Biochemist: What surface does this minibinder cover on its target, a DUF4326 domain-containing protein?

Here is the target: MKPVRVQLSRKKGWKLPPNTVSVARPGRWGNPFSVAPDAVPGTPVGTRYTAMPSVAEAVAAYRRWLEASPEGQQLAAQAREALRGKNLSCWCPLDGPCHAEVLLDIANR

And the starting binder: SMEELLSRMIKSNKRFIIDTLEEREEQKEKLGADSPNFKEITEFVKKTVKGTIAYIKELKILKEEVKKANQ

Predicted complex (target, then binder):
Amino acid sequence: MKPVRVQLSRKKGWKLPPNTVSVARPGRWGNPFSVAPDAVPGTPVGTRYTAMPSVAEAVAAYRRWLEASPEGQQLAAQAREALRGKNLSCWCPLDGPCHAEVLLDIANR
Amino acid sequence: SMEELLSRMIKSNKRFIIDTLEEREEQKEKLGADSPNFKEITEFVKKTVKGTIAYIKELKILKEEVKKANQ
Repeated sequence: MKPVRVQLSRKKGWKLPPNTVSVARPGRWGNPFSVAPDAVPGTPVGTRYTAMPSVAEAVAAYRRWLEASPEGQQLAAQAREALRGKNLSCWCPLDGPCHAEVLLDIANR
Repeated sequence: SMEELLSRMIKSNKRFIIDTLEEREEQKEKLGADSPNFKEITEFVKKTVKGTIAYIKELKILKEEVKKANQ
């Protein structure tokens, strides 16, 4: 079975399925390019996060960062070791942009 | 202005801490407190919140220096 995105649900009693890893923030797999309330887009939030104006722009920046930066390339290598063969879960709607799709691509190449 | 930008950054970083702690609690419910995925999230959050608190302190110092320079 090819790994897929799974949407995290806020319904009471819902639990993460087996063989699934949450890549939603605030964990290490969260997108460092993030929509942040009250933030000025392009400015730092926290120690490592950059405020973005939309989810789509955040995902595009994440893909570029994983490809182009030493830190991003290291995270991509870690994803191939840790996330290969696992479903990836985030809050984003399945029919919309999500960094989980980027991680699926990179981990299962 | 620089003072206004720093004020907005302080505000957004304070909100980020609150949201991060709330998001961790949501993950705990969905993943389970004992899951390796959640334990890793917890350690990441500890470092992130600590770093963000330190960053806010730096922003407040810089804002005060900008305010003095504009007097």

Structural biologist: Its two helices lie across loops and short strands, from the target's Arg10 and Trp91, past Arg25, Pro26 and Arg28, to the stretch between Asp38 and Tyr49. Every verdict on binding comes from assessing a predicted interface, so structures and outcomes alike are computed, not measured. Each candidate is compared with the parent sequence, the best design so far.

Biochemist: What does M9I do?

Structural biologist: Binder Met9 only grazes the target's Pro44. The mutation is computed to be neutral, so the parent sequence stays. Ile9 finds no lasting partner, suggesting a peripheral position.

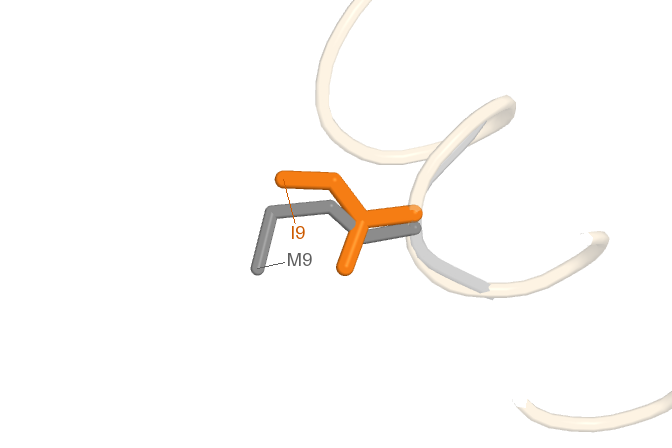
M9I with the old binder overlaid on the new pose, old side chain gray and new orange; target residues, blue in close-ups, are too distant to appear. In every panel, a dashed line is a polar contact in that particular model; the discussion ignores those that don't recur across predictions.

Biochemist: And L31F?

Structural biologist: Binder Leu31 rests against target Leu16 and Ser22. This candidate underperforms in silico. Phe31 keeps both partners, but other contacts with target Lys11, Pro26 and Trp91 disappear, so the larger ring may nudge the helix out of place.

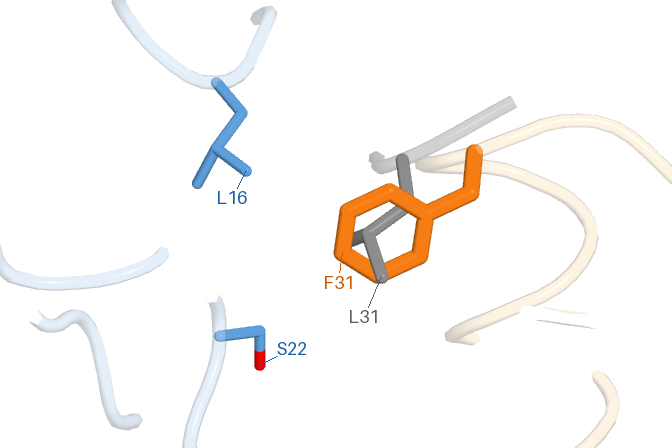
L31F beside target Leu16 and Ser22.

Biochemist: What about N13S+N37H+I41K+F44I?

Structural biologist: Binder Asn13 and Asn37 hydrogen-bond to the target backbone at Gly46 and Ser22, respectively, while Ile41 and Phe44 cover the target's Pro26 loop. The set is predicted to diminish binding sharply. No reliable bound arrangement emerges. Putting a charge into that nonpolar cover could be costly, but no mutation is isolated.

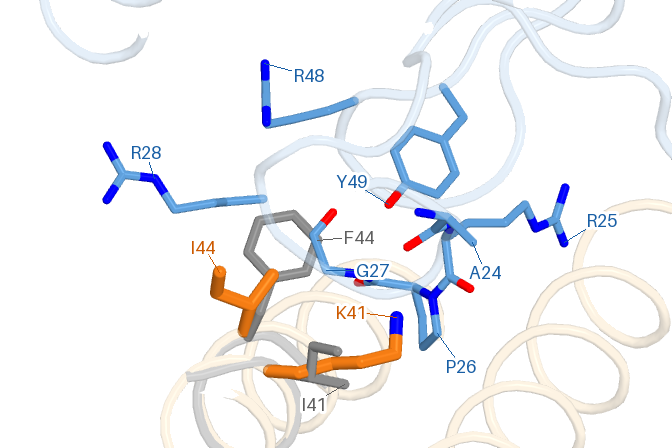
F44I and I41K overlaid on the earlier pose, near target Pro26, Gly27 and Arg28.

Biochemist: How does N13W+Q27T+E40A+Y55M fare?

Structural biologist: On the target, Gly46 hydrogen-bonds with binder Asn13, Ser22 and Arg25 do so with Gln27, Arg28 pairs with Glu40, and Pro44 meets Tyr55. The combination is computed to be highly unfavorable. The binder's placement becomes uncertain, perhaps because several polar anchors change together.

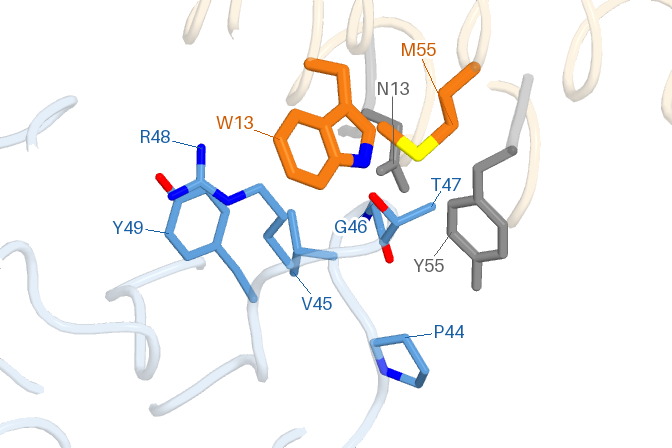
N13W and Y55M near target Pro44, Val45 and Gly46.

Biochemist: And L5A+S12H+Q27S+F44L?

Structural biologist: Binder Leu5 and Ser12 lie along target Asp38 to Val40, while Gln27 and Phe44 engage the region around target Pro26. This is expected to hurt badly. The complex cannot be modelled with confidence; the shorter side chains at 5, 27 and 44 may fall short of their partners.

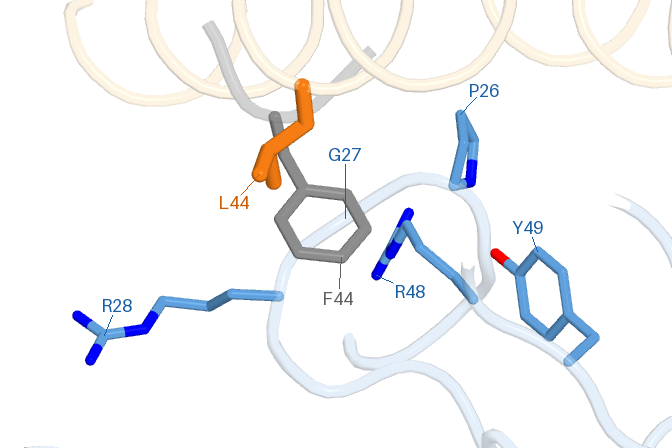
F44L near target Pro26, Gly27 and Arg28.

Biochemist: What happens with E40W?

Structural biologist: Glu40, on the binder's second helix, forms a salt bridge with target Arg28. This mutation alone is predicted to diminish binding greatly, leaving no dependable pose. The charge pair probably matters, although tryptophan's bulk could also be responsible.

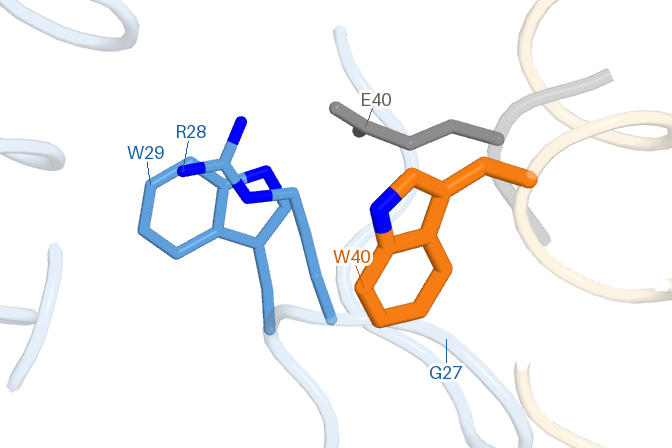
E40W beside target Gly27, Arg28 and Trp29.

Biochemist: How about M9F+D19F+R24F+L31M?

Structural biologist: Of these binder residues, only Leu31 makes firm contact, with target Leu16 and Ser22. The candidate underperforms the parent sequence in silico. Phe9 reaches target Thr43, but Met31 lets go of target Leu16, and binder Tyr55 leaves target Pro44. The rings at 19 and 24 gain no partners, so they probably add nonpolar surface for little return.

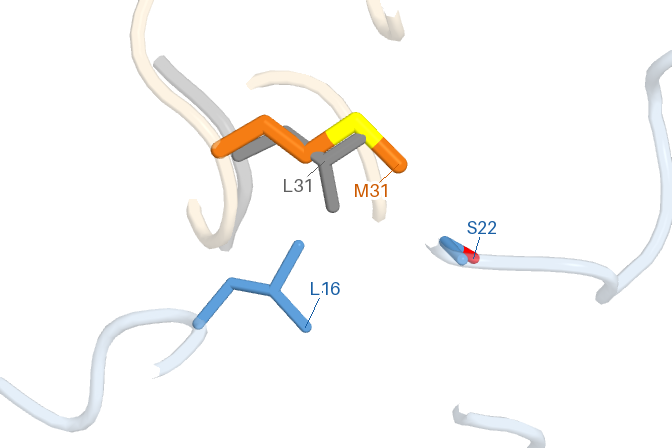
L31M with target Leu16 and Ser22.

Biochemist: And E23V?

Structural biologist: Binder Glu23 lies against target Arg25 and Pro26, forming a salt bridge with the arginine. Predicted binding is essentially unchanged, and the mutation is not kept. Val23 touches only the proline, which suggests that this salt bridge is dispensable.

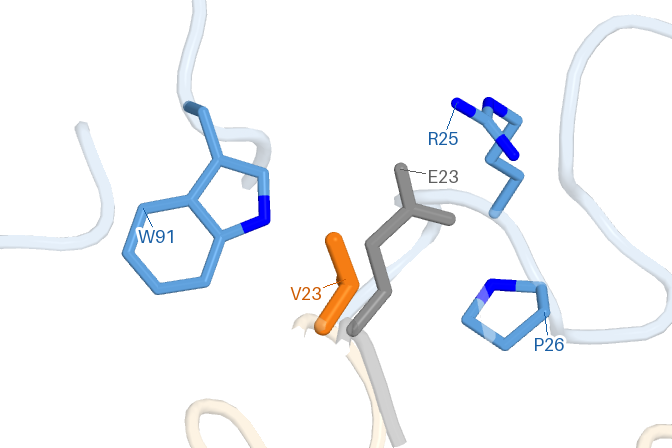
E23V near target Arg25, Pro26 and Trp91.

Biochemist: What of E23A+E26M+E40N+V45K?

Structural biologist: Those binder glutamates pair with target Arg25, Arg10 and Arg28, respectively, and binder Val45 touches target Pro26. The mutations are computed to be strongly unfavorable, with no trustworthy pose. Removing acids and adding lysine plausibly suits this arginine-rich surface poorly.

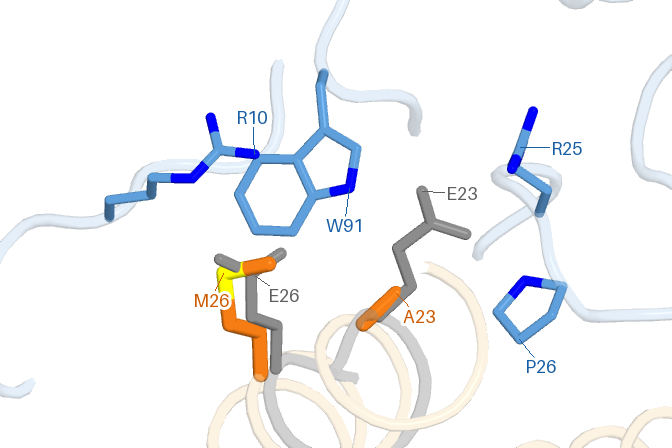
E23A and E26M overlaid on the earlier pose, near target Arg10, Arg25 and Trp91.

Biochemist: What does K11R+R24Y+K30Y+N37Q do?

Structural biologist: Binder Lys11 and Arg24 merely brush the target, and Asn37 bonds to its Ser22 backbone. Binder Lys30 lies along target Arg10 and Trp14, hydrogen-bonding to the target backbone at Ser9, Lys11 and Leu16. This candidate is predicted to boost binding and becomes the parent sequence.

Tyr30 nestles among target Leu8, Trp14, Ser22 and Trp91, hydrogen-bonds to that serine and keeps the backbone bond to target Leu16. Gln37 preserves its predecessor's bond, while Arg11 and Tyr24 make little or no contact. Elsewhere, binder Arg8 gains backbone bonds to target Asp38 and Ala39, and binder Gln27 and Leu31 release target Ser22. An aromatic ring filling a largely nonpolar pocket is the likeliest explanation, though the mutations arrive together.

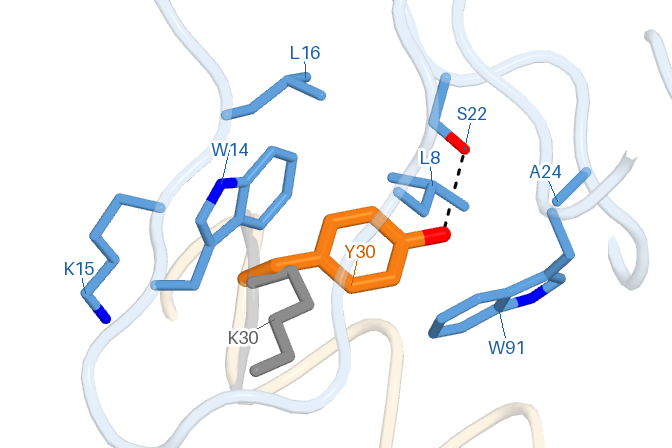
K30Y among target Leu8, Trp14, Ser22 and Trp91.

Biochemist: And L5F+R8E+Y30F+I41E?

Structural biologist: Binder Leu5 and Arg8 hold the target's Val40 loop, Tyr30 fills the pocket, and Ile41 meets target Pro26. The set is expected to hurt considerably. Phe5 adds contact with target Thr43, but Phe30 sits in the pocket without hydrogen bonds, Glu8 loses the backbone bonds, and Glu41 shifts to target Gly27. Lost bonding and a charge at a nonpolar position may both contribute.

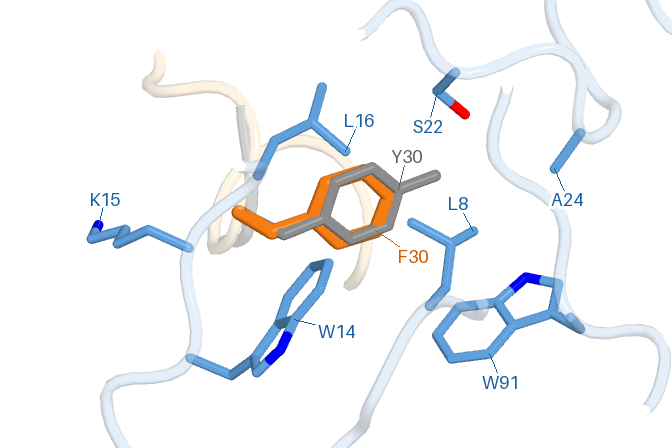
Y30F among target Leu8, Trp14, Ser22 and Trp91.

Biochemist: How does L5V+D19E+E23H+F44Q compare?

Structural biologist: Binder Leu5 meets target Val40, Asp19 skims target Pro37, and Glu23 pairs with target Arg25. Phe44 spreads over target Pro26, Gly27, Arg28 and Arg48. The result is computed to be unfavorable. All the replacements make only glancing contact. Since E23V is tolerated earlier, lost packing, especially from the ring, seems a likelier cause than the lost salt bridge.

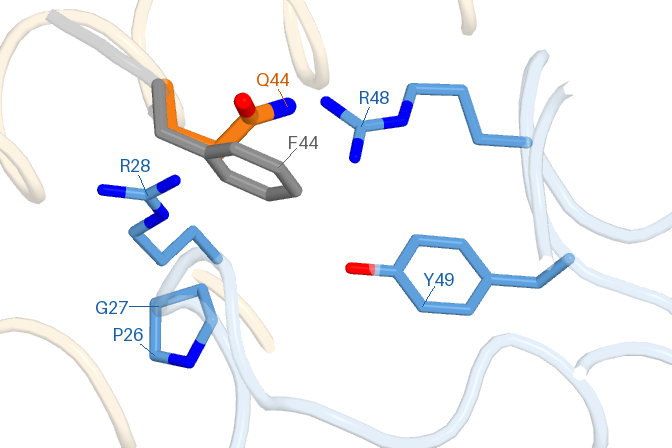
F44Q near target Pro26, Arg28 and Arg48.

Biochemist: What about Q27E?

Structural biologist: Binder Gln27 now hydrogen-bonds to the backbone of target Ala24, Arg25 and Pro26. The mutation is predicted to diminish binding. Glu27 still rests on the proline, but those bonds vanish. Glutamate has nearly the same shape yet cannot donate to backbone carbonyls, which probably explains the loss.

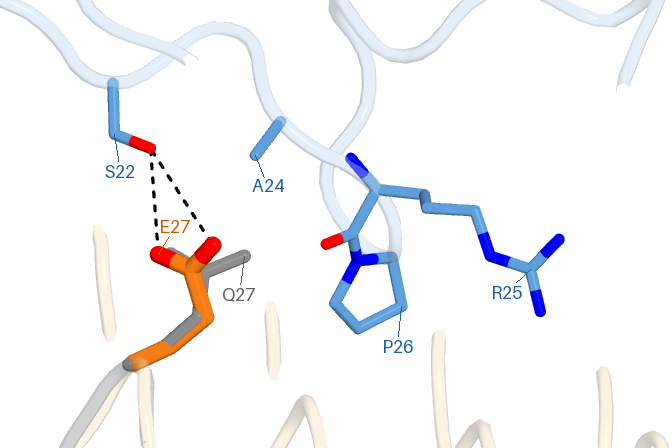
Q27E beside target Ala24, Arg25 and Pro26.

Biochemist: And R8K?

Structural biologist: Binder Arg8 bonds to the backbone of target Asp38 and Ala39 and leans on Val40. The candidate comes out about level in silico, so arginine stays. Lys8 keeps only the valine contact, implying that those hydrogen bonds add little.

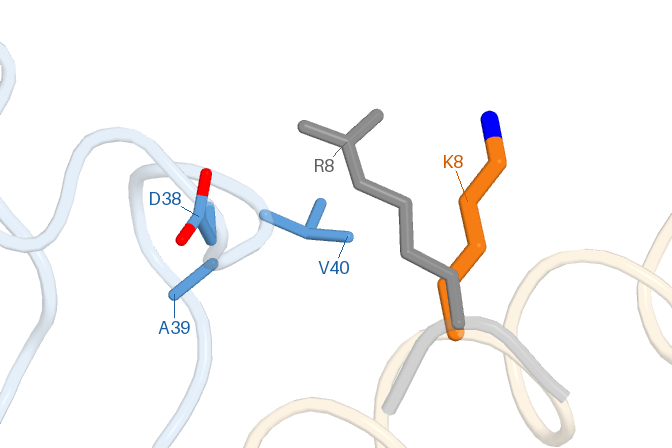
R8K with target Asp38, Ala39 and Val40.

Biochemist: What comes of S12A+Y30K+Q37E+G51A?

Structural biologist: Binder Ser12 touches target Asp38 and Ala39, Tyr30 occupies the pocket, Gln37 bonds to target Ser22, and Gly51 grazes target Thr47. This candidate underperforms by a wide margin in silico. Ala12 and Ala51 behave like their predecessors, but Lys30 makes only a backbone bond to target Ser9, and Glu37 disengages. That points toward positions 30 and 37 without separating them.

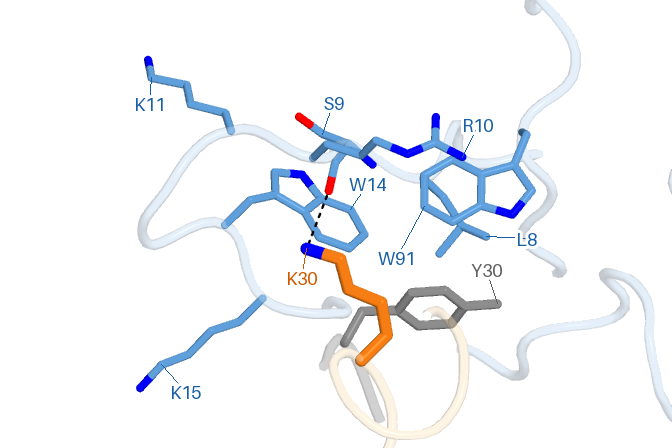
Y30K near target Leu8, Ser9, Trp14 and Trp91.

Biochemist: How about F16L?

Structural biologist: Phe16, on the binder's first helix, sits against target Val45, Gly46 and Tyr49. The mutation is expected to help, and it joins the parent sequence. Binder Leu16 retains the valine and tyrosine contacts, while Asn13 gains packing with target Val45, and Tyr55 with target Gly46. Contacts from binder Arg15 and Gln27 thin out, but the smaller side chain may let its neighbors settle closer.

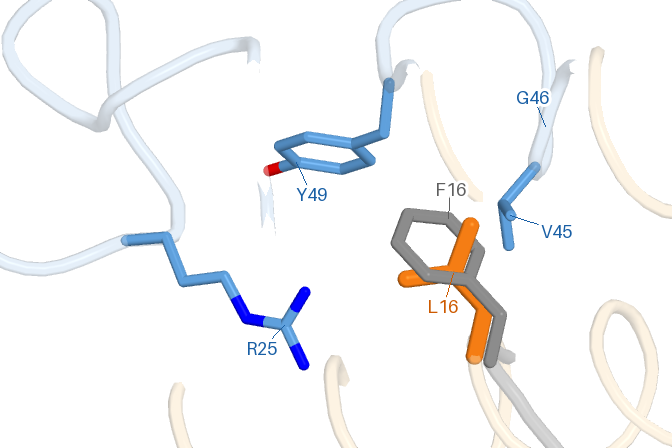
F16L beside target Val45, Gly46 and Tyr49.

Biochemist: And R8S+M9Y+L16R+G51Y?

Structural biologist: Binder Arg8 holds the target's Val40 loop, and binder Leu16 meets target Val45 and Tyr49; Met9 and Gly51 are marginal. The combination is computed to be unfavorable. Arg16 and Tyr51 gain hydrogen bonds to target Thr47 and Arg48, respectively, but Ser8 detaches and packing against target Ala39, Val40 and Val45 is lost. The new bonds apparently fail to compensate.

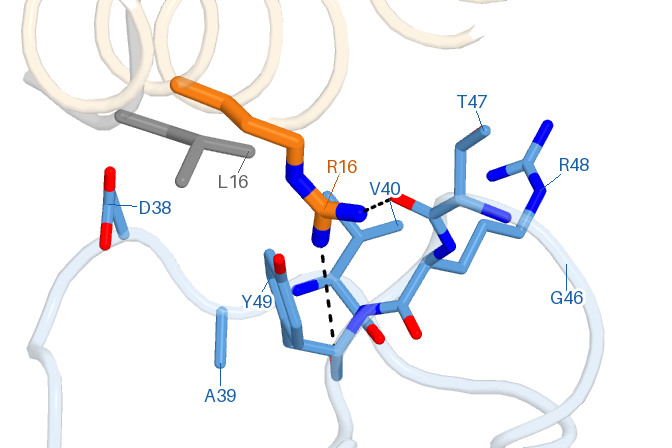
L16R near target Thr47, Arg48 and Tyr49.

Biochemist: Which design leads overall?

Structural biologist: The one carrying K11R+F16L+R24Y+K30Y+N37Q, which far outperforms the starting binder in silico and has a confidently predicted interface.

Its sequence is: SMEELLSRMIRSNKRLIIDTLEEYEEQKEYLGADSPQFKEITEFVKKTVKGTIAYIKELKILKEEVKKANQ

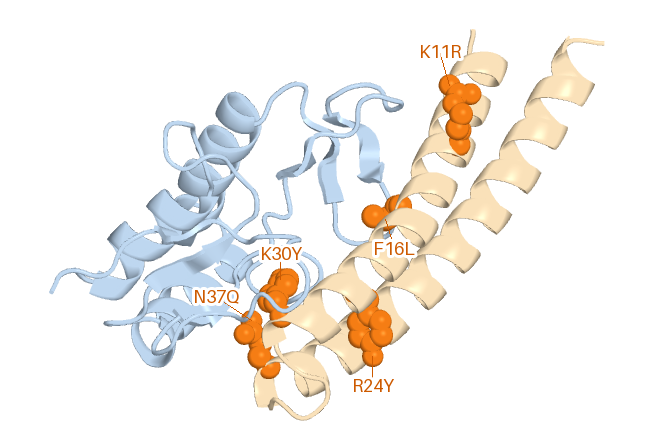
The whole final complex, target pale blue and binder pale orange, with side chains that differ from the start as orange spheres.

Biochemist: So what does this target want from a binder?

Structural biologist: The predictions favor tyrosine at binder position 30, combining packing against target Leu8, Trp14 and Trp91 with a hydrogen bond to target Ser22. They prefer leucine to phenylalanine at 16, against target Val45 and Tyr49. Neutral amides at 27 and probably 37 suit the target's backbone. Nonpolar Ile41, Phe44 and Val45 on the binder cover target Pro26, while Glu40 pairs with target Arg28, and Glu26 with target Arg10. Single mutations support the choices at 16, 27 and 40; the others rest on combinations.

Binder positions 8, 9 and 23 tolerate the single substitutions tried. The predictions disfavor bulky rings at 31 or 40 and an acid at 27, and, less certainly, charges or smaller side chains in the patch covering target Pro26. Despite the target's many arginines, acids appear best placed where they meet one directly, without displacing a hydrogen-bond donor or nonpolar packing.